Engineer: The site on this STAS-like domain-containing protein, from an unclassified Clostridium, mixes hydrophobic side chains with charged and polar ones across helices, strands and loops. A binder has to cover the greasy surface without stranding polar groups away from water. Ours is a nanobody, with residues numbered sequentially along each chain rather than by an antibody scheme.

Target: MENEIKLFDVISSNNAETPTQGDLAYNEILPIIRDFLVKEKRFYINFENINNITTAFLNNSIGKLFFELDGKKLEELMAFRGFVNQSQVKTLRHSIANAISLSRVNYKKVSN

Starting nanobody: EVQLVESGGGLVQAGGSLRLSCVASGIGANTNDMAWYRQPPGNERDWVATIFFGVTTYADSVKGRFTVSRDNAKNTLYLQMNSLEPEDTATYYCWDVSKKIWGQGTLVTVSS

Structure prediction before any mutation:
């Protein structure tokens, strides 16, 4: 079996809409994903049974991972599945691409 | 700078198969947010397929015949083309969606 986080199991809802839901999902998935990164295991976040997804939810759940964890490893190891339409994929892309960009801004080491 | 180089194009009979490759190289290269486009002779570039962190989407004209995949360890994006038709004749380009970089293209000619 592939390593997988079923978002429906995390939020117990068909709707992934609010920042608060996002924060709660983040708190639950963060330690699981951290362990995958430490062990260098590929994993999926599965969106089956999620009818509605917003950027507000995604920014606070998955987007936040890029500010807390090694972004390079996330890009290498994390993938998504379980979407039912292109609108959901576009919403995901918008949120995640923005998080990647913002997490890299001003990340330069200053000389002592 | 990231560079994209396509390969695998050629002449193939209708009903045949061909696998295209797109190798991404340079600092920051990855295959997480990529697309395939094609430009038939004398026409505009048409979208074929997109991949975003493992989520693939396809134009209706190629669904069921074409499959996008990737090998993250090799920074390589693939387009498996089956059941090729003469109307699939085009120069095929890979596109890095986030970095907005085109490859040089590889010509596919499908004979009847």
């Amino acid at each position: 079996m592939e390593n997988e986080i079923k978002l429906f199991d995390v939020i117990s809802s068909n709707n992934a809409e609010t920042p608060t839901q996002g924060d709660l999902a983040y708190n639950e998935i963060l330690p699981i994903i951290r362990d995958f990164l430490v062990k260098e295991k590929r994993f999926y976040i599965n969106f089956e049974n999620i009818n509605n997804i917003t950027t507000a939810f995604l920014n606070n759940s998955i987007g936040k991972l890029f500010f807390e964890l090694d972004g390079k490893k996330l890009e290498e190891l994390m993938a998504f599945r379980g979407f039912v339409n292109q609108s959901q994929v576009k919403t995901l892309r918008h949120s995640i691409a923005n998080a990647i960009s913002l997490s890299r801004v001003n990340y330069k080491k200053v000389s002592n | 700078e990231v560079q994209l180089v396509e390969s695998g194009g050629g002449l193939v009979q209708a009903g045949g198969s061909l696998r295209l490759s797109c190798v991404a190289s340079g600092i920051g290269a990855n295959t997480n947010d990529m697309a395939w486009y094609r430009q038939p002779p004398g026409n505009e570039r048409d979208w074929v397929a997109t991949i975003f962190f493992g989520v693939t989407t396809y134009a209706d004209s190629v669904k069921g015949r074409f499959t996008v995949s990737r090998d993250n360890a090799k920074n390589t994006l693939y387009l498996q083309m089956n059941s090729l038709e003469p109307e699939d004749t085009a120069t095929y380009y890979c596109w890095d969606v986030s970095k907005k970089i085109w490859g040089q293209g590889t010509l596919v000619t499908v004979s009847s």

How do the two meet?

Analyst: All structures and binding effects here come from computation, not measurement. In the binder's CDR2, F52 rests against target L92, R93 and I96, F53 against target E75, F80 and I100, V55 against target F80, F83 and V89, and T57 against target Q86. In CDR1, N30 and N32 hydrogen-bond to target E75, and D33 pairs with target R93. Framework N72 bonds to the backbone of target E76. Each design is compared with the parent, meaning the best design so far.

Engineer: What does F53N/V55H do in CDR2?

Analyst: The modelled interface deteriorates sharply. Besides covering nonpolar surface, binder F53 makes a backbone-to-backbone hydrogen bond with target F80, which binder V55 also touches. With two polar side chains there, the nanobody has no reliable placement. Lost hydrophobic packing is a likely reason, though neither replacement can be blamed individually.

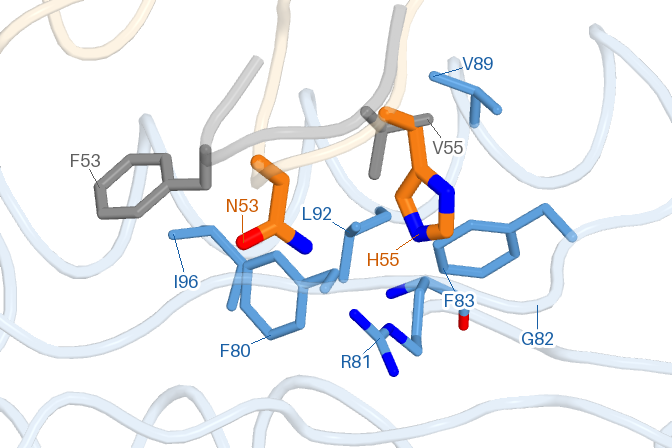
F53N/V55H laid onto the parent's pose near target F80, F83, V89 and I96, with old side chains gray, new ones orange and target residues blue. Throughout, dashed lines are the polar contacts of just the one model drawn; some don't hold up in repeat predictions, and the text doesn't count them.

Engineer: And S98T, in CDR3?

Analyst: It is predicted to be harmful. Threonine adds a methyl branch next to the backbone, but neither residue makes lasting contact with the target, so the contacts do not explain the loss.

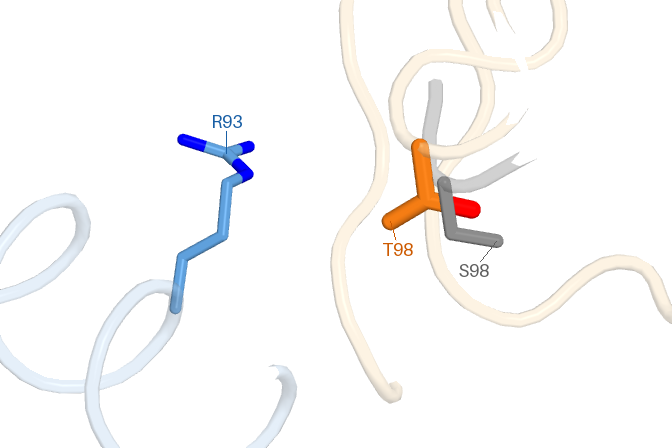
S98T, shown with target R93.

Engineer: How does D33N fare in CDR1?

Analyst: That is a large predicted loss. Binder D33 forms a salt bridge with target R93. Asparagine has nearly the same shape but no charge, and with it the binding arrangement becomes uncertain. This suggests that the negative charge itself matters.

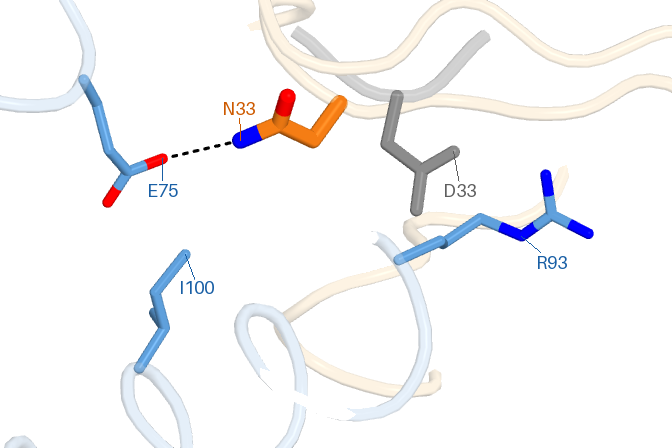
D33N with target E75, R93 and I100.

Engineer: What about N32R, next door?

Analyst: It is computed to be unfavorable. Binder N32 hydrogen-bonds to the backbone of target E75. Arginine might seem a natural partner for a glutamate, yet no dependable pose emerges. Its long side chain may be ill suited to a short-range bond with the main chain.

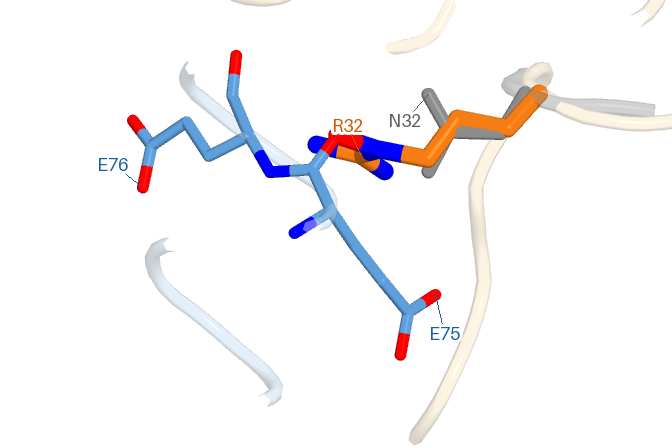
N32R beside target E75 and E76.

Engineer: Suppose CDR1 and CDR2 change together, with N32D/F52Y.

Analyst: The pair is predicted to be severely damaging, and the nanobody's position is no longer well defined. Aspartate cannot donate a side-chain hydrogen bond as asparagine can, and it brings negative charge near target E75. Tyrosine adds a hydroxyl to a ring that lies against target L92, R93 and I96. Either or both could be responsible.

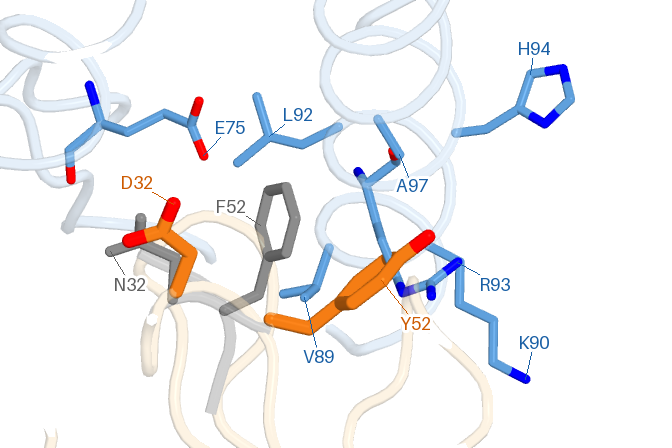
N32D/F52Y laid onto the parent's pose, with target E75, L92, R93 and A97.

Engineer: What happens with N32G?

Analyst: The modelled interface deteriorates. Glycine has no side chain to bond with the backbone of target E75, and the design finds no convincing pose. The missing bond may be the cause, as may a more flexible CDR1. The starting nanobody is still the parent.

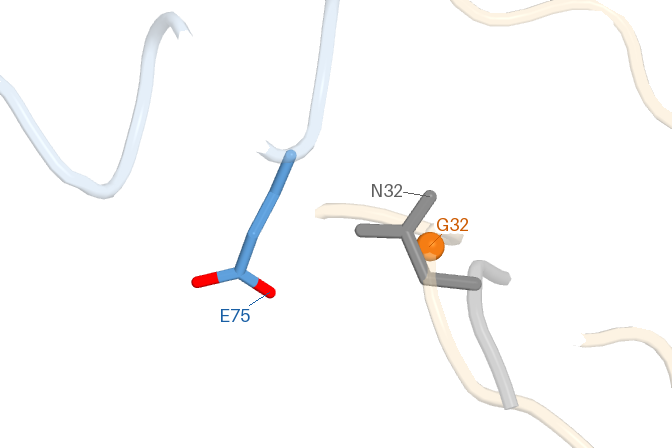
N32G beside target E75.

Engineer: Back in CDR2, what comes of V55A/T56E?

Analyst: A large predicted gain, and this design becomes the parent. Binder A55 keeps valine's contacts with target F83 and V89 but gives up target F80. Binder T56 has no stable partner, whereas E56 grazes target Q86 and V89. A smaller residue at 55 may let the loop settle more comfortably, or the glutamate may contribute. Since they arrive together, the credit belongs to the pair.

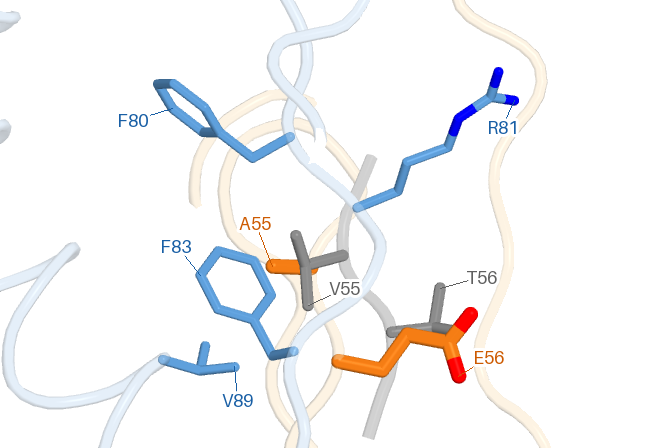
V55A/T56E with target F80, R81, F83 and V89.

Engineer: On that parent, how does N32S do?

Analyst: It is predicted to be tolerated, with no clear change. Asparagine bonds to the backbone of target E75, and serine also finds a hydrogen bond to that residue, so a small polar side chain seems sufficient. Binder F52 picks up target F80, and binder F53 picks up target F66 and M78, without net benefit. The parent keeps N32.

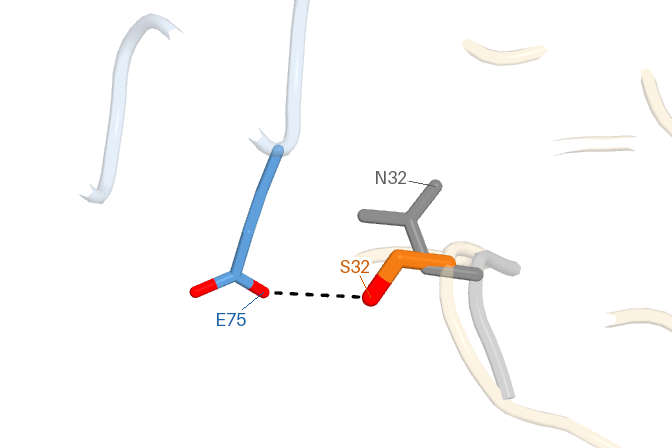
N32S beside target E75.

Engineer: And F53L, in CDR2?

Analyst: Leucine is computed to be unfavorable. It preserves both the backbone hydrogen bond and the packing with target F80, but no longer reaches target E75 or I100. The bond from binder N32 to target E75 disappears too. Hydrophobicity alone appears insufficient, perhaps because it takes the broad ring to span this patch.

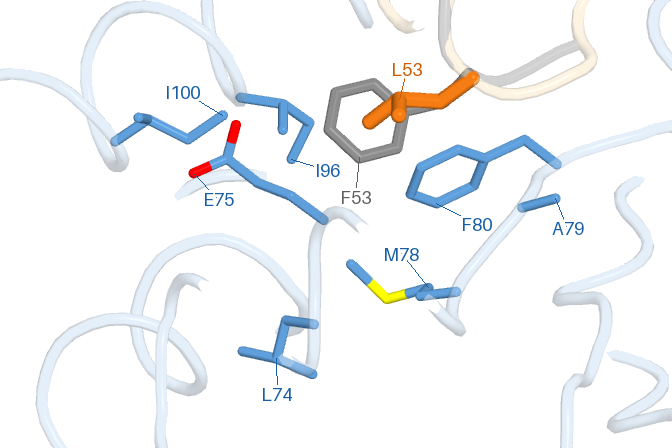
F53L among target E75, M78, F80, I96 and I100.

Engineer: What does V97F do in CDR3?

Analyst: The modelled interface improves, and the replacement is carried forward. Valine and phenylalanine both lie against target R93, but an aromatic face can offer more surface to arginine's long chain and flat, charged tip, which may explain the gain. Elsewhere, binder F52 adds contact with target F80, and binder T57 with target K90.

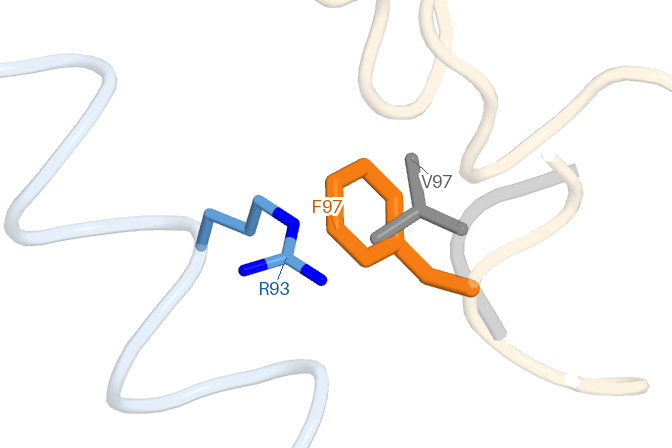
V97F beside target R93.

Engineer: How about G54A/T57W in CDR2?

Analyst: Together they are predicted to be very harmful. In the parent, binder G54 only brushes target F80, while binder T57 fits against target Q86, V89 and K90. The new design cannot be placed with confidence. Tryptophan may be too bulky against that helix, although an effect of the alanine cannot be excluded.

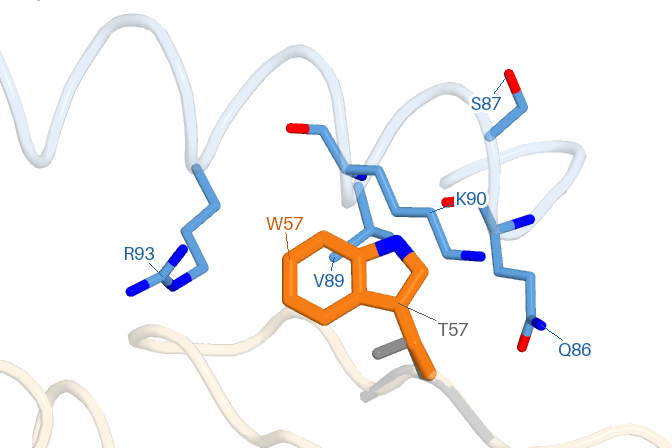
T57W laid onto the parent's pose, with target Q86, V89, K90 and R93.

Engineer: And G54D on its own?

Analyst: That is predicted to be advantageous, and it joins the parent. Where glycine merely skims target F80, aspartate hydrogen-bonds to target Y44 and nestles against both that tyrosine and target A79. A carboxylate is a good acceptor for a tyrosine hydroxyl, so the gain plausibly comes from this added hold on the target's strands.

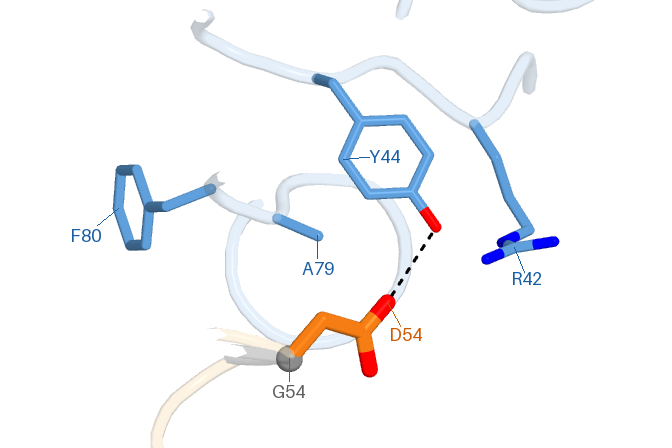
G54D with target R42, Y44, A79 and F80.

Engineer: What follows from D54G/T57M?

Analyst: The combination is predicted to be harmless but no better, so the parent retains D54 and T57. Going back to glycine gives up target Y44 and A79, while methionine touches target Q86, V89 and K90 as threonine does. Given the earlier benefit of aspartate, methionine may be making up for its removal, but that is an indirect inference.

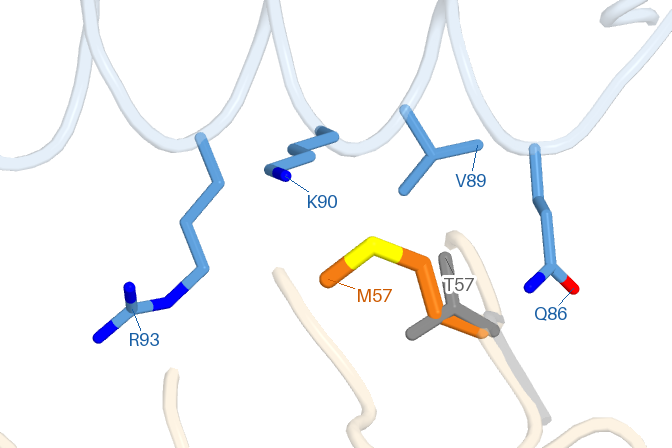
T57M with target Q86, V89, K90 and R93.

Engineer: What is the effect of A55I?

Analyst: The modelled interface deteriorates greatly. Isoleucine keeps alanine's contacts with target F83 and V89 and adds target F80, but its neighbors change partners. Binder F52 loses target A97, binder F53 trades target I100 for I96, and binder T57 loses target V89. The extra bulk seems to disturb how the rest of CDR2 sits.

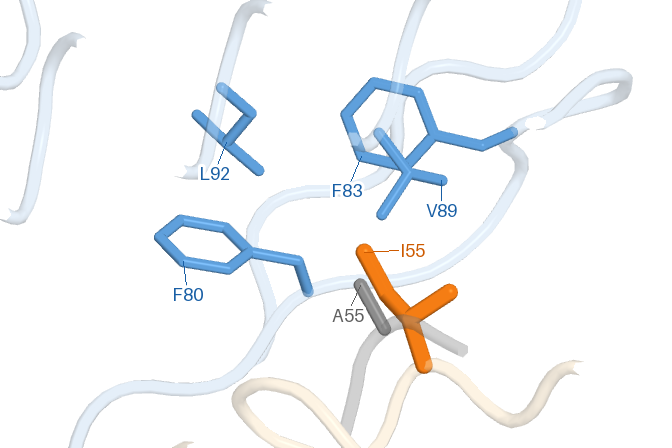
A55I among target F80, F83, V89 and L92.

Engineer: And A55L, with the branch farther from the backbone?

Analyst: It too is computed to be strongly unfavorable. Leucine reaches target F80 and R81 as well as F83 and V89. Binder F53 gains target A79, while binder F52 again loses target A97. Since both isomers fare badly, size is a likelier problem than branch position. Touching more residues need not mean fitting better.

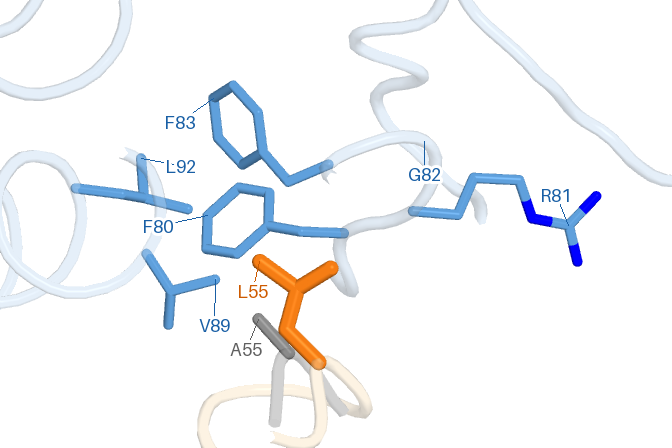
A55L among target F80, R81, F83 and V89.

Engineer: What about T57V, which swaps a hydroxyl for a methyl?

Analyst: It gives a predicted loss, and the pose shifts. Valine still meets target Q86 and V89, but leaves target K90 for F83 and N85. Binder W47 now touches and hydrogen-bonds to target Q86, and binder D33 adds packing against target R93. However, binder N32 loses its bond to target E75, and binder F52 and F53 lose target A97 and I100, respectively. The greasier branch may draw the loop toward target F83. Methionine's showing in the paired design cautions against calling the hydroxyl essential.

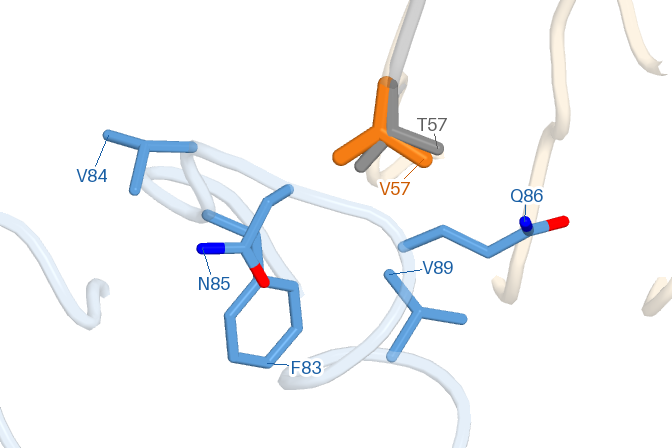
T57V with the parent laid onto the new pose, near target F83, N85, Q86 and V89.

Engineer: Which design comes out best overall?

Analyst: The one carrying G54D/V55A/T56E/V97F. It is a large predicted gain over the start, and its interface is modelled with confidence.

Final nanobody: EVQLVESGGGLVQAGGSLRLSCVASGIGANTNDMAWYRQPPGNERDWVATIFFDAETYADSVKGRFTVSRDNAKNTLYLQMNSLEPEDTATYYCWDFSKKIWGQGTLVTVSS

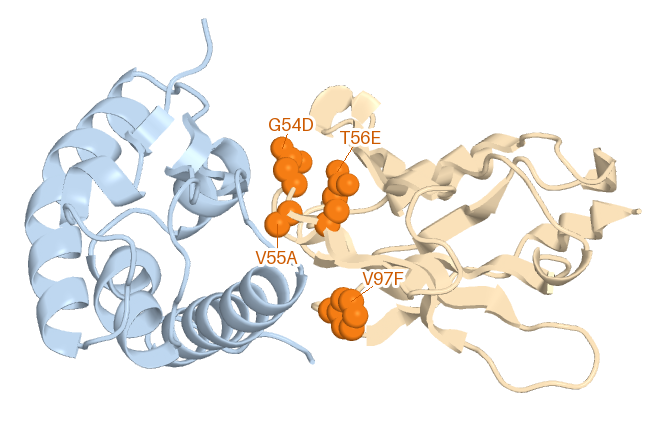
The whole final complex, with the target pale blue, the binder pale orange and the side chains of G54D/V55A/T56E/V97F as orange spheres.

Engineer: So what does this target want from a binder?

Analyst: The predictions favor a CDR2 built around two phenylalanines. Binder F52 covers target F80, L92, R93, I96 and A97, while binder F53 spans target E75, F80 and I100 and pairs its backbone with that of F80. Target R93 is best served by a negative charge at binder 33 and an aromatic ring at binder 97.

Around that core, they favor a short hydrogen-bonding residue, asparagine or serine, at binder 32, and aspartate at binder 54 facing target Y44. Binder 55 does best as a small alanine against target F83 and V89, in the company of binder E56, whose own contribution is unresolved. Threonine suits binder 57, against target Q86, V89 and K90, and methionine may also serve.

They argue against neutralizing binder D33, shrinking binder F53, enlarging binder A55, placing arginine or glycine at binder 32, or using threonine at binder 98. At binder 57, valine is disfavored and tryptophan is suspect. Added contacts appear worthwhile only when the core packing stays in place.